The target was the electron transfer subunit of bacterial dihydroorotate dehydrogenase B (NAD(+)).

Target sequence: MLRFMYKNQYKVKIISNEKLTSRFYRMSFDAGKTIGKVVPGQFIHVRINDMLDPFFRRPFSIFRAKENIEVLYEVVGDGTRILSSKKKGDVVDIIGPLGKGFRLPPKKIKQVVMIAGGVGVAPFLALSDELKKMNYELLLLYGGRTKEHIFNMKEYKANGCRVSVTTDDGSVGIKGRVSKLYSTIKDDPQTTYIYTCGPKPMMASVKEFAEKHGIDGQVSCEEVMACGVGVCKGCSTDTTSGYKTVCYDGPVFDIKDINF

Starting minibinder: MDPNKEVKIEIWILRKDGVIHVEVEAKEEGSNQVMMLLAEIKGENPEEQLKKLIKEVLEKFSGKKLQKLKIEGNKEKPKLTIYLK

Modelled complex:
Amino acid sequence: MLRFMYKNQYKVKIISNEKLTSRFYRMSFDAGKTIGKVVPGQFIHVRINDMLDPFFRRPFSIFRAKENIEVLYEVVGDGTRILSSKKKGDVVDIIGPLGKGFRLPPKKIKQVVMIAGGVGVAPFLALSDELKKMNYELLLLYGGRTKEHIFNMKEYKANGCRVSVTTDDGSVGIKGRVSKLYSTIKDDPQTTYIYTCGPKPMMASVKEFAEKHGIDGQVSCEEVMACGVGVCKGCSTDTTSGYKTVCYDGPVFDIKDINF
Amino acid sequence: MDPNKEVKIEIWILRKDGVIHVEVEAKEEGSNQVMMLLAEIKGENPEEQLKKLIKEVLEKFSGKKLQKLKIEGNKEKPKLTIYLK
Repeated sequence: MLRFMYKNQYKVKIISNEKLTSRFYRMSFDAGKTIGKVVPGQFIHVRINDMLDPFFRRPFSIFRAKENIEVLYEVVGDGTRILSSKKKGDVVDIIGPLGKGFRLPPKKIKQVVMIAGGVGVAPFLALSDELKKMNYELLLLYGGRTKEHIFNMKEYKANGCRVSVTTDDGSVGIKGRVSKLYSTIKDDPQTTYIYTCGPKPMMASVKEFAEKHGIDGQVSCEEVMACGVGVCKGCSTDTTSGYKTVCYDGPVFDIKDINF
Repeated sequence: MDPNKEVKIEIWILRKDGVIHVEVEAKEEGSNQVMMLLAEIKGENPEEQLKKLIKEVLEKFSGKKLQKLKIEGNKEKPKLTIYLK
């Protein structure tokens, strides 16, 4: 049986489309009231333009959800290039909010560690907005390929995150993968909790660390956002007709329930 | 589904590198709610699988009659717009 997903669609105005670095933009939509409650870790689908090329929607993690809905995106192809050319007042077609977002940590947790690679840092701003309301020690371990893949962490720090950075080439922060920073994590499985989002190898490394130390956590699988490419647990449904469909049961899962 | 309201079905298809990517959006007249499906077709006989997918989409609305069919784009990137009422 063919399974449709029933979602809300909106025409919304762009409030701003700010270039943050040579690679990253921050877009804000006048959609906060319209879209309703957003759980950190959810995403939206955006119709880039009314033209026939490109015409597929693009998924974007919700970066921040307050008066406005904001997304962080990297310019990587024709779709994001067109998106980067849009201006304040332009109207875009969005579907959302989509997916199951992050859950808050269990009650006994004292340290929350967010481990991010590349654009996977995006959903942690909204998450840190919620977490700052509680009395946690907040760590953000942020890895990228080069300094061009790291943007200003001022807002994460303002939310109380202690931020540590790695780059593969050592151009900023510590040279290496984000795993170089695991020593900063308190090895106390009763009071430490992990959130992670980034490249699959990085998330596999985080899962291995968490299992070794008995630390619970959640992962966000970016593959679920990318139109059903790549299968995570519960991310797609095979059909008897030999094709796969995407269900929005992720992108967030318990770290123990997902295999990389 | 209101039997007196028009349904618009939009199907975006991209054929690339032996894979057929499909986005389906169906919307009843006057609704903000979209019924959506994202699909990836690869393996043996992808064109036959695409036909089956489109047939299954139309069967969801089998109580309605075709009013208009619009086809845009090219062989690799067609868009179908189907109006049912």

Every structure and every effect on binding described here was computed, not measured.

The first step gave the binder lysine in place of Glu23 and proline in place of Glu40, and the calculation disfavored the pair. Glu23 had formed a salt bridge with the target's Arg47, whereas lysine brought a like charge near the target's Arg57. Proline, lacking an amide hydrogen, lost the backbone hydrogen bond to the target's Lys244. Either change could have been responsible.

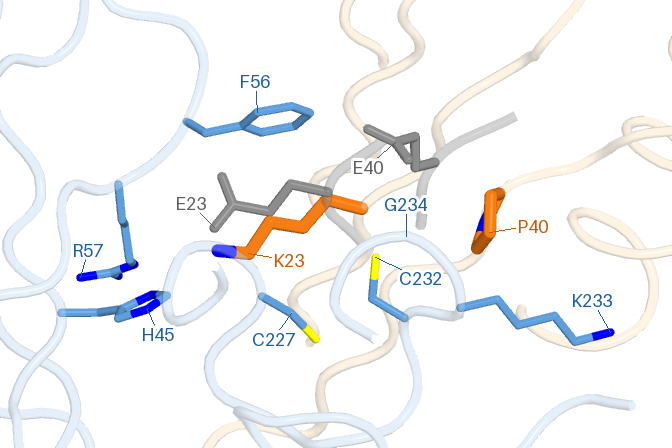
Lysine at binder position 23 and proline at 40 near the target's Phe56, Arg57 and Lys233, with old side chains gray, new ones orange and target residues blue. Only one of the repeated predictions is pictured each time, with dashes for its possible hydrogen bonds; the text goes by what most predictions agree on, which may be fewer bonds.

Next came isoleucine in place of Val34 and phenylalanine in place of Gly73, which left predicted binding about the same. Isoleucine, branched like valine, kept the third strand's backbone bond to the target's Lys7 and its packing against Lys7, Gln9 and Ile95. The phenylalanine, in a loop, only grazed the target's Leu52.

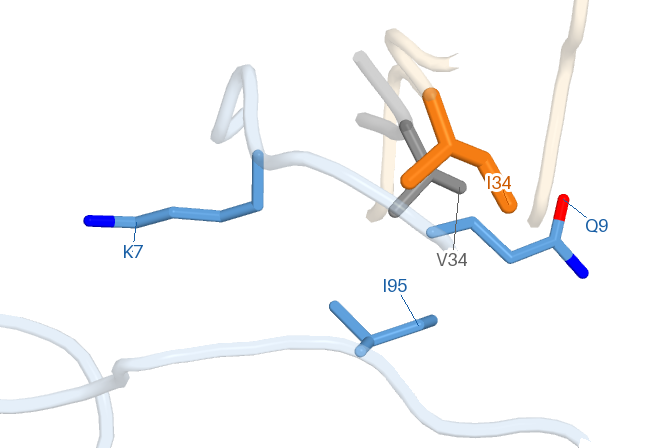
Isoleucine in place of Val34, with the target's Lys7, Gln9 and Ile95.

Tryptophan in place of Glu72, on the fourth strand, was computed to be neutral. The large ring rested on the target's Leu52, which glutamate had hardly reached, so extra packing there apparently counted for little.

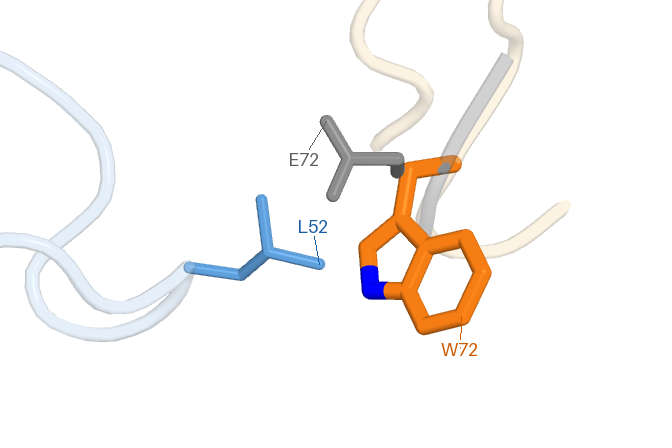
Tryptophan in place of Glu72, with the target's Leu52.

With tyrosine in place of Val34 and arginine in place of Glu56, the binder was far less likely to bind, by the model, and could not be placed reliably. Tyrosine may have been too bulky for a site that accepted valine and isoleucine. Arginine also reversed the charge of a helix residue that had hydrogen-bonded to the target's Tyr243.

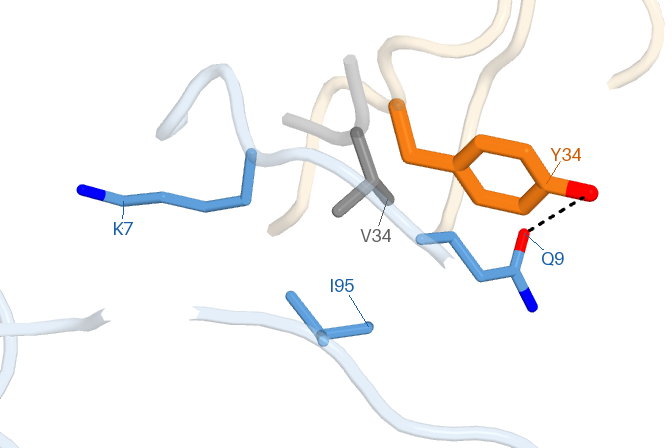
Tyrosine in place of Val34, with the target's Lys7, Gln9 and Ile95.

Isoleucine in place of Leu38, together with leucine in place of Lys77, was computed to be unfavorable. Position 38 traded the target's Cys227 for Gly228, Val229 and Val246, gaining a backbone bond to Val246. Leucine at 77 packed against the target's Leu52, Asp53 and Phe55 but lost the salt bridge to Asp53. That loss may have mattered, though the substitutions were not separated.

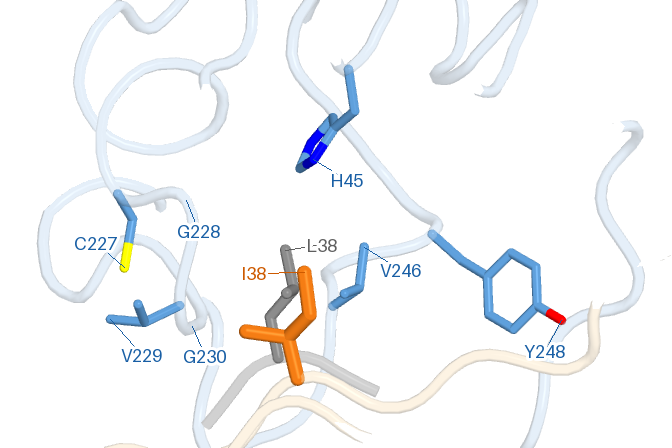
Isoleucine in place of Leu38, with the target's Cys227, Gly228, Val229 and Val246.

Arginine in place of His21, on the second strand, was favored by the calculation and became the running best. Both side chains lay against the target's Phe56. Arginine can stack its charge on an aromatic ring, but the contacts did not explain the gain, and some disappeared elsewhere, including the salt bridge from the binder's Lys77.

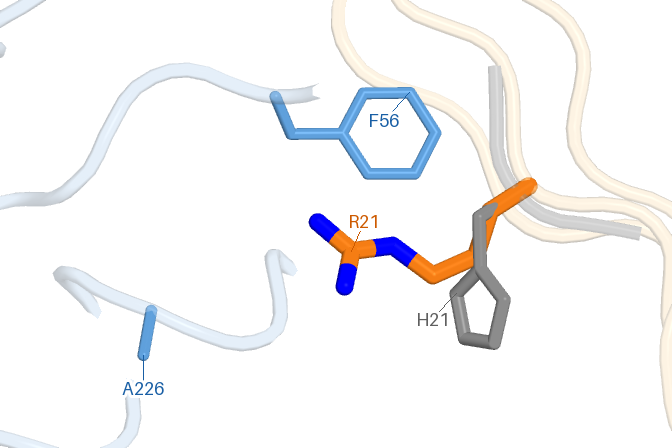
Arginine in place of His21, with the target's Phe56 and Ala226.

The following step put aspartate in place of Trp12 and tryptophan in place of Met36, and the result was less likely to bind, by the model. Trp12, on the first strand, had covered the target's Arg47, Phe55 and Phe56; aspartate lost Arg47 and set a charge against the aromatic rings. Tryptophan at 36 kept its backbone bond and its contact with the target's Ile95, but packed on His45 and Leu98 instead of Met5 and Lys7. Either substitution could have fitted poorly.

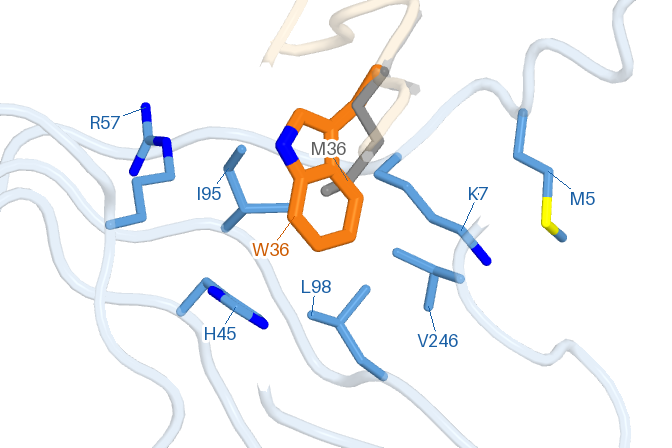
Tryptophan in place of Met36, with the target's Met5, Lys7, His45, Ile95 and Leu98.

Isoleucine in place of Met36 was disfavored by the calculation. The backbone bond to the target's Met5 survived, but packing against Met5, Lys7 and Ile95 vanished, as did the strand's backbone bonds to the target's Val246 and Lys244. Methionine's long, flexible chain probably filled this site better than a branched or bulky one.

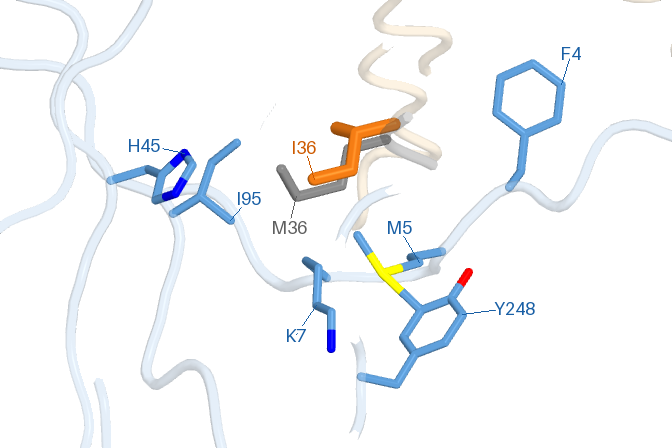
Isoleucine in place of Met36, with the target's Met5, Lys7 and Ile95.

Glutamate in place of Gln33 and alanine in place of Leu37 proved favorable in the calculation, and both entered the running best. Glutamate still lay on the target's Tyr6, while alanine kept Leu2 and Phe4 and released Thr245. The binder's Leu38 and Glu40 gave up their backbone bonds to Val246 and Lys244, and Leu38 instead reached the target's Cys247 and hydrogen-bonded to Tyr248. A smaller side chain may have let the strand resettle, but neither substitution was tested alone.

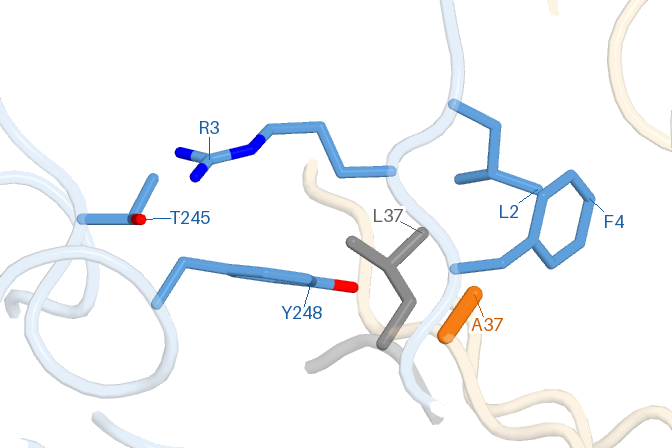
Alanine in place of Leu37, with the target's Leu2, Phe4, Thr245 and Tyr248.

Leucine in place of Glu25, with valine in place of Glu72, made little computed difference. Leucine gave up the second strand's salt bridges from this position to the target's Arg47 and Arg57, and simply packed on Arg57. Valine and the binder's Trp12 both met the target's Leu52. Either those salt bridges were dispensable or the new packing offset them.

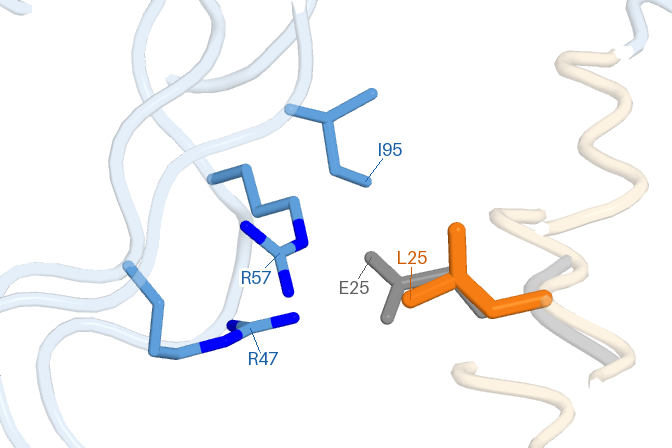
Leucine in place of Glu25, with the target's Arg47, Arg57 and Ile95.

Then came glutamine in place of Glu25 and isoleucine in place of Glu33, a combination computed to be unfavorable. Glutamine offered a hydrogen bond to the target's Arg57 instead of salt bridges, and isoleucine stayed on the target's Tyr6. Since leucine at 25 had been tolerated, losing glutamate at 33 may have contributed, though the contacts left this open.

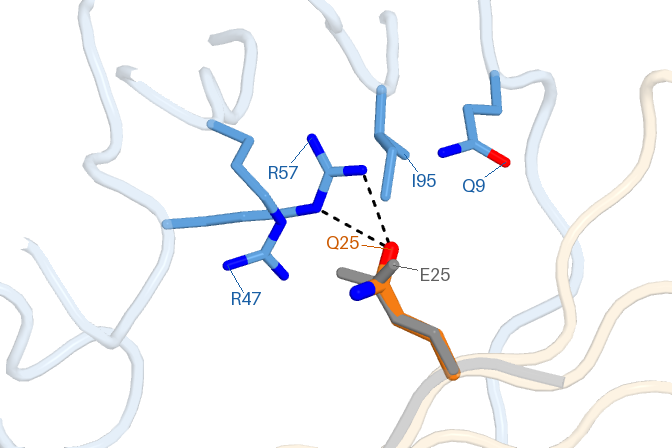
Glutamine in place of Glu25, with the target's Arg47 and Arg57.

With glutamate in place of Lys52 and glutamine in place of Pro78, the binder was more likely to bind, by the model, and both were carried forward. Position 52, in the helix, had no lasting target contact before or after, and 78, on the fifth strand, only brushed the target's Phe55. The binder's Leu14 gained packing on Phe55, so any benefit was probably indirect.

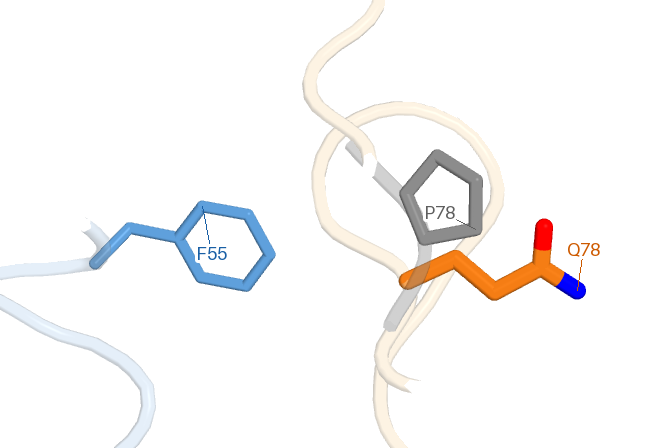
Glutamine in place of Pro78, with the target's Phe55.

Phenylalanine in place of Leu38 was neither favored nor disfavored by the calculation. It kept leucine's contacts with the target's Cys232 and Tyr248 and spread onto Met5 and His45. Meanwhile the binder's Met36 lost its packing on Met5, so the ring may merely have taken over a neighbor's role.

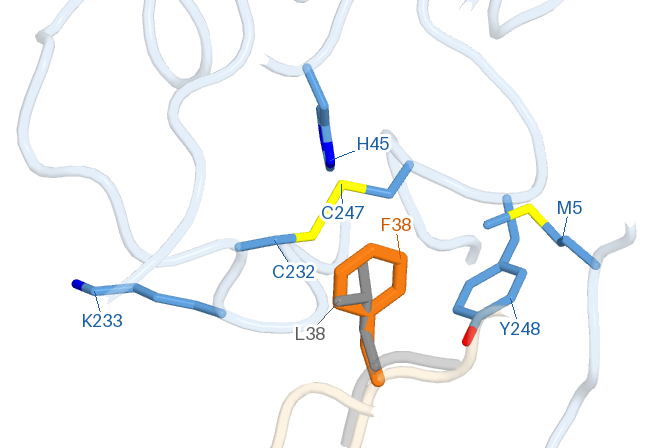
Phenylalanine in place of Leu38, with the target's Met5, His45, Cys232 and Tyr248.

Glutamate in place of Lys77 was computed to be unfavorable. In the running best, this fifth-strand lysine again paired with the target's Asp53. Glutamate still packed on the target's Phe55 but lost that salt bridge. Together with the earlier leucine, this suggested that a positive charge suited the site, even though the bridge came and went between designs.

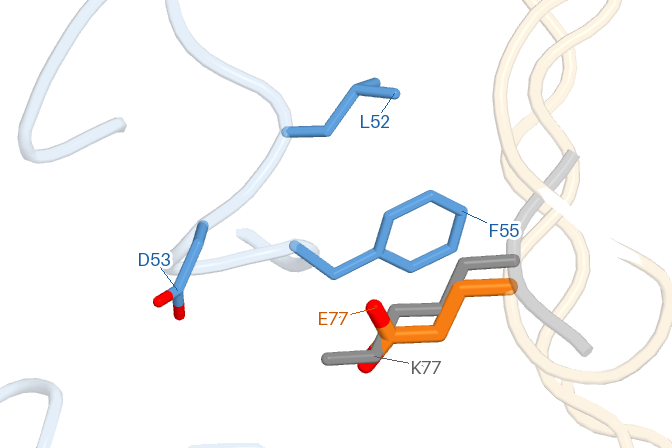
Glutamate in place of Lys77, with the target's Leu52, Asp53 and Phe55.

Predicted binding hardly moved with glutamine in place of Asn32 and glutamate in place of Lys60. Glutamine kept the loop's backbone bond to the target's Gln9 and added packing on Tyr10. Position 60, in the helix, leaned on the target's Phe4 with either charge, presumably through its hydrocarbon stem.

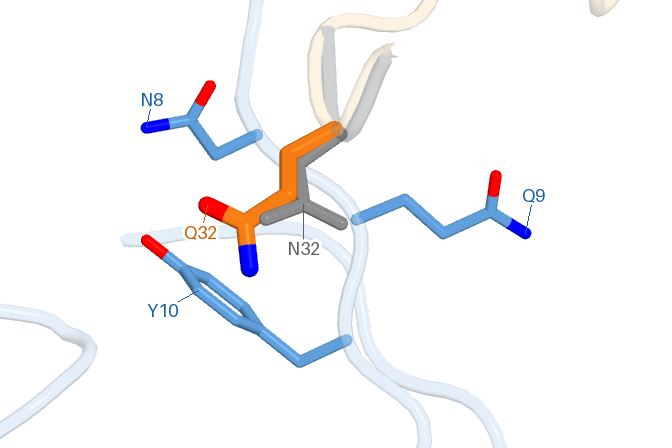
Glutamine in place of Asn32, with the target's Asn8, Gln9 and Tyr10.

Alanine in place of Glu40 and methionine in place of Leu53 were strongly disfavored by the calculation, which found no dependable binding arrangement. Glu40 had rested against the target's Lys233, and Leu53, in the helix, against the target's Leu2. Disturbing both may have loosened the grip on two separate parts of the chain, but their shares could not be told apart.

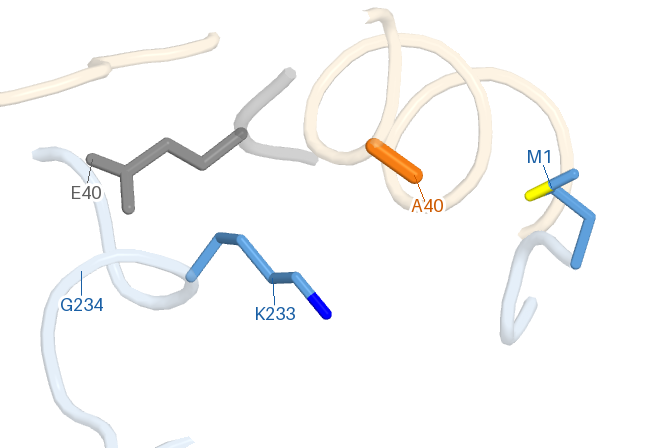
Alanine in place of Glu40, overlaid on the pose of the running best, with the target's Met1, Lys233 and Gly234.

The best design overall carried Arg21, Glu33, Ala37, Glu52 and Gln78. It had a confidently predicted interface and was far more likely to bind than the starting design, by the model.

Final sequence: MDPNKEVKIEIWILRKDGVIRVEVEAKEEGSNEVMMALAEIKGENPEEQLKELIKEVLEKFSGKKLQKLKIEGNKEKQKLTIYLK

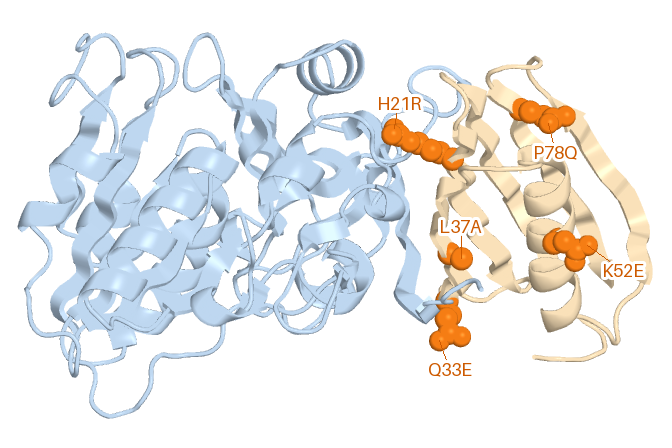
The whole final complex, with the target pale blue, the binder pale orange and side chains that differ from the start as orange spheres.

The predictions favored a binder whose third strand paired with the backbone of the target's Met5, Lys7 and Gln9. That strand did well with valine or isoleucine at 34, methionine at 36, glutamate at 33 combined with alanine at 37, and leucine or phenylalanine at 38. The target's Phe55 and Phe56 were covered by the binder's Trp12, Leu14 and Arg21. Complementary charges lay nearby: the binder's Glu23 and the seemingly more replaceable Glu25 faced Arg47 and Arg57, and its Lys77 faced Asp53. The binder's Leu53 and Val57 rested on the target's Leu2 and Phe4, and its Glu40 on Lys233.

The clearest things to avoid, by the calculation, were isoleucine at binder position 36 and a negative charge at 77. Lysine at 23, aspartate at 12, tyrosine at 34, arginine at 56 and changes at 40 or 53 were suspect, though seen only in pairs. Simply adding hydrophobic contact, as at 38 or 72, brought no predicted gain.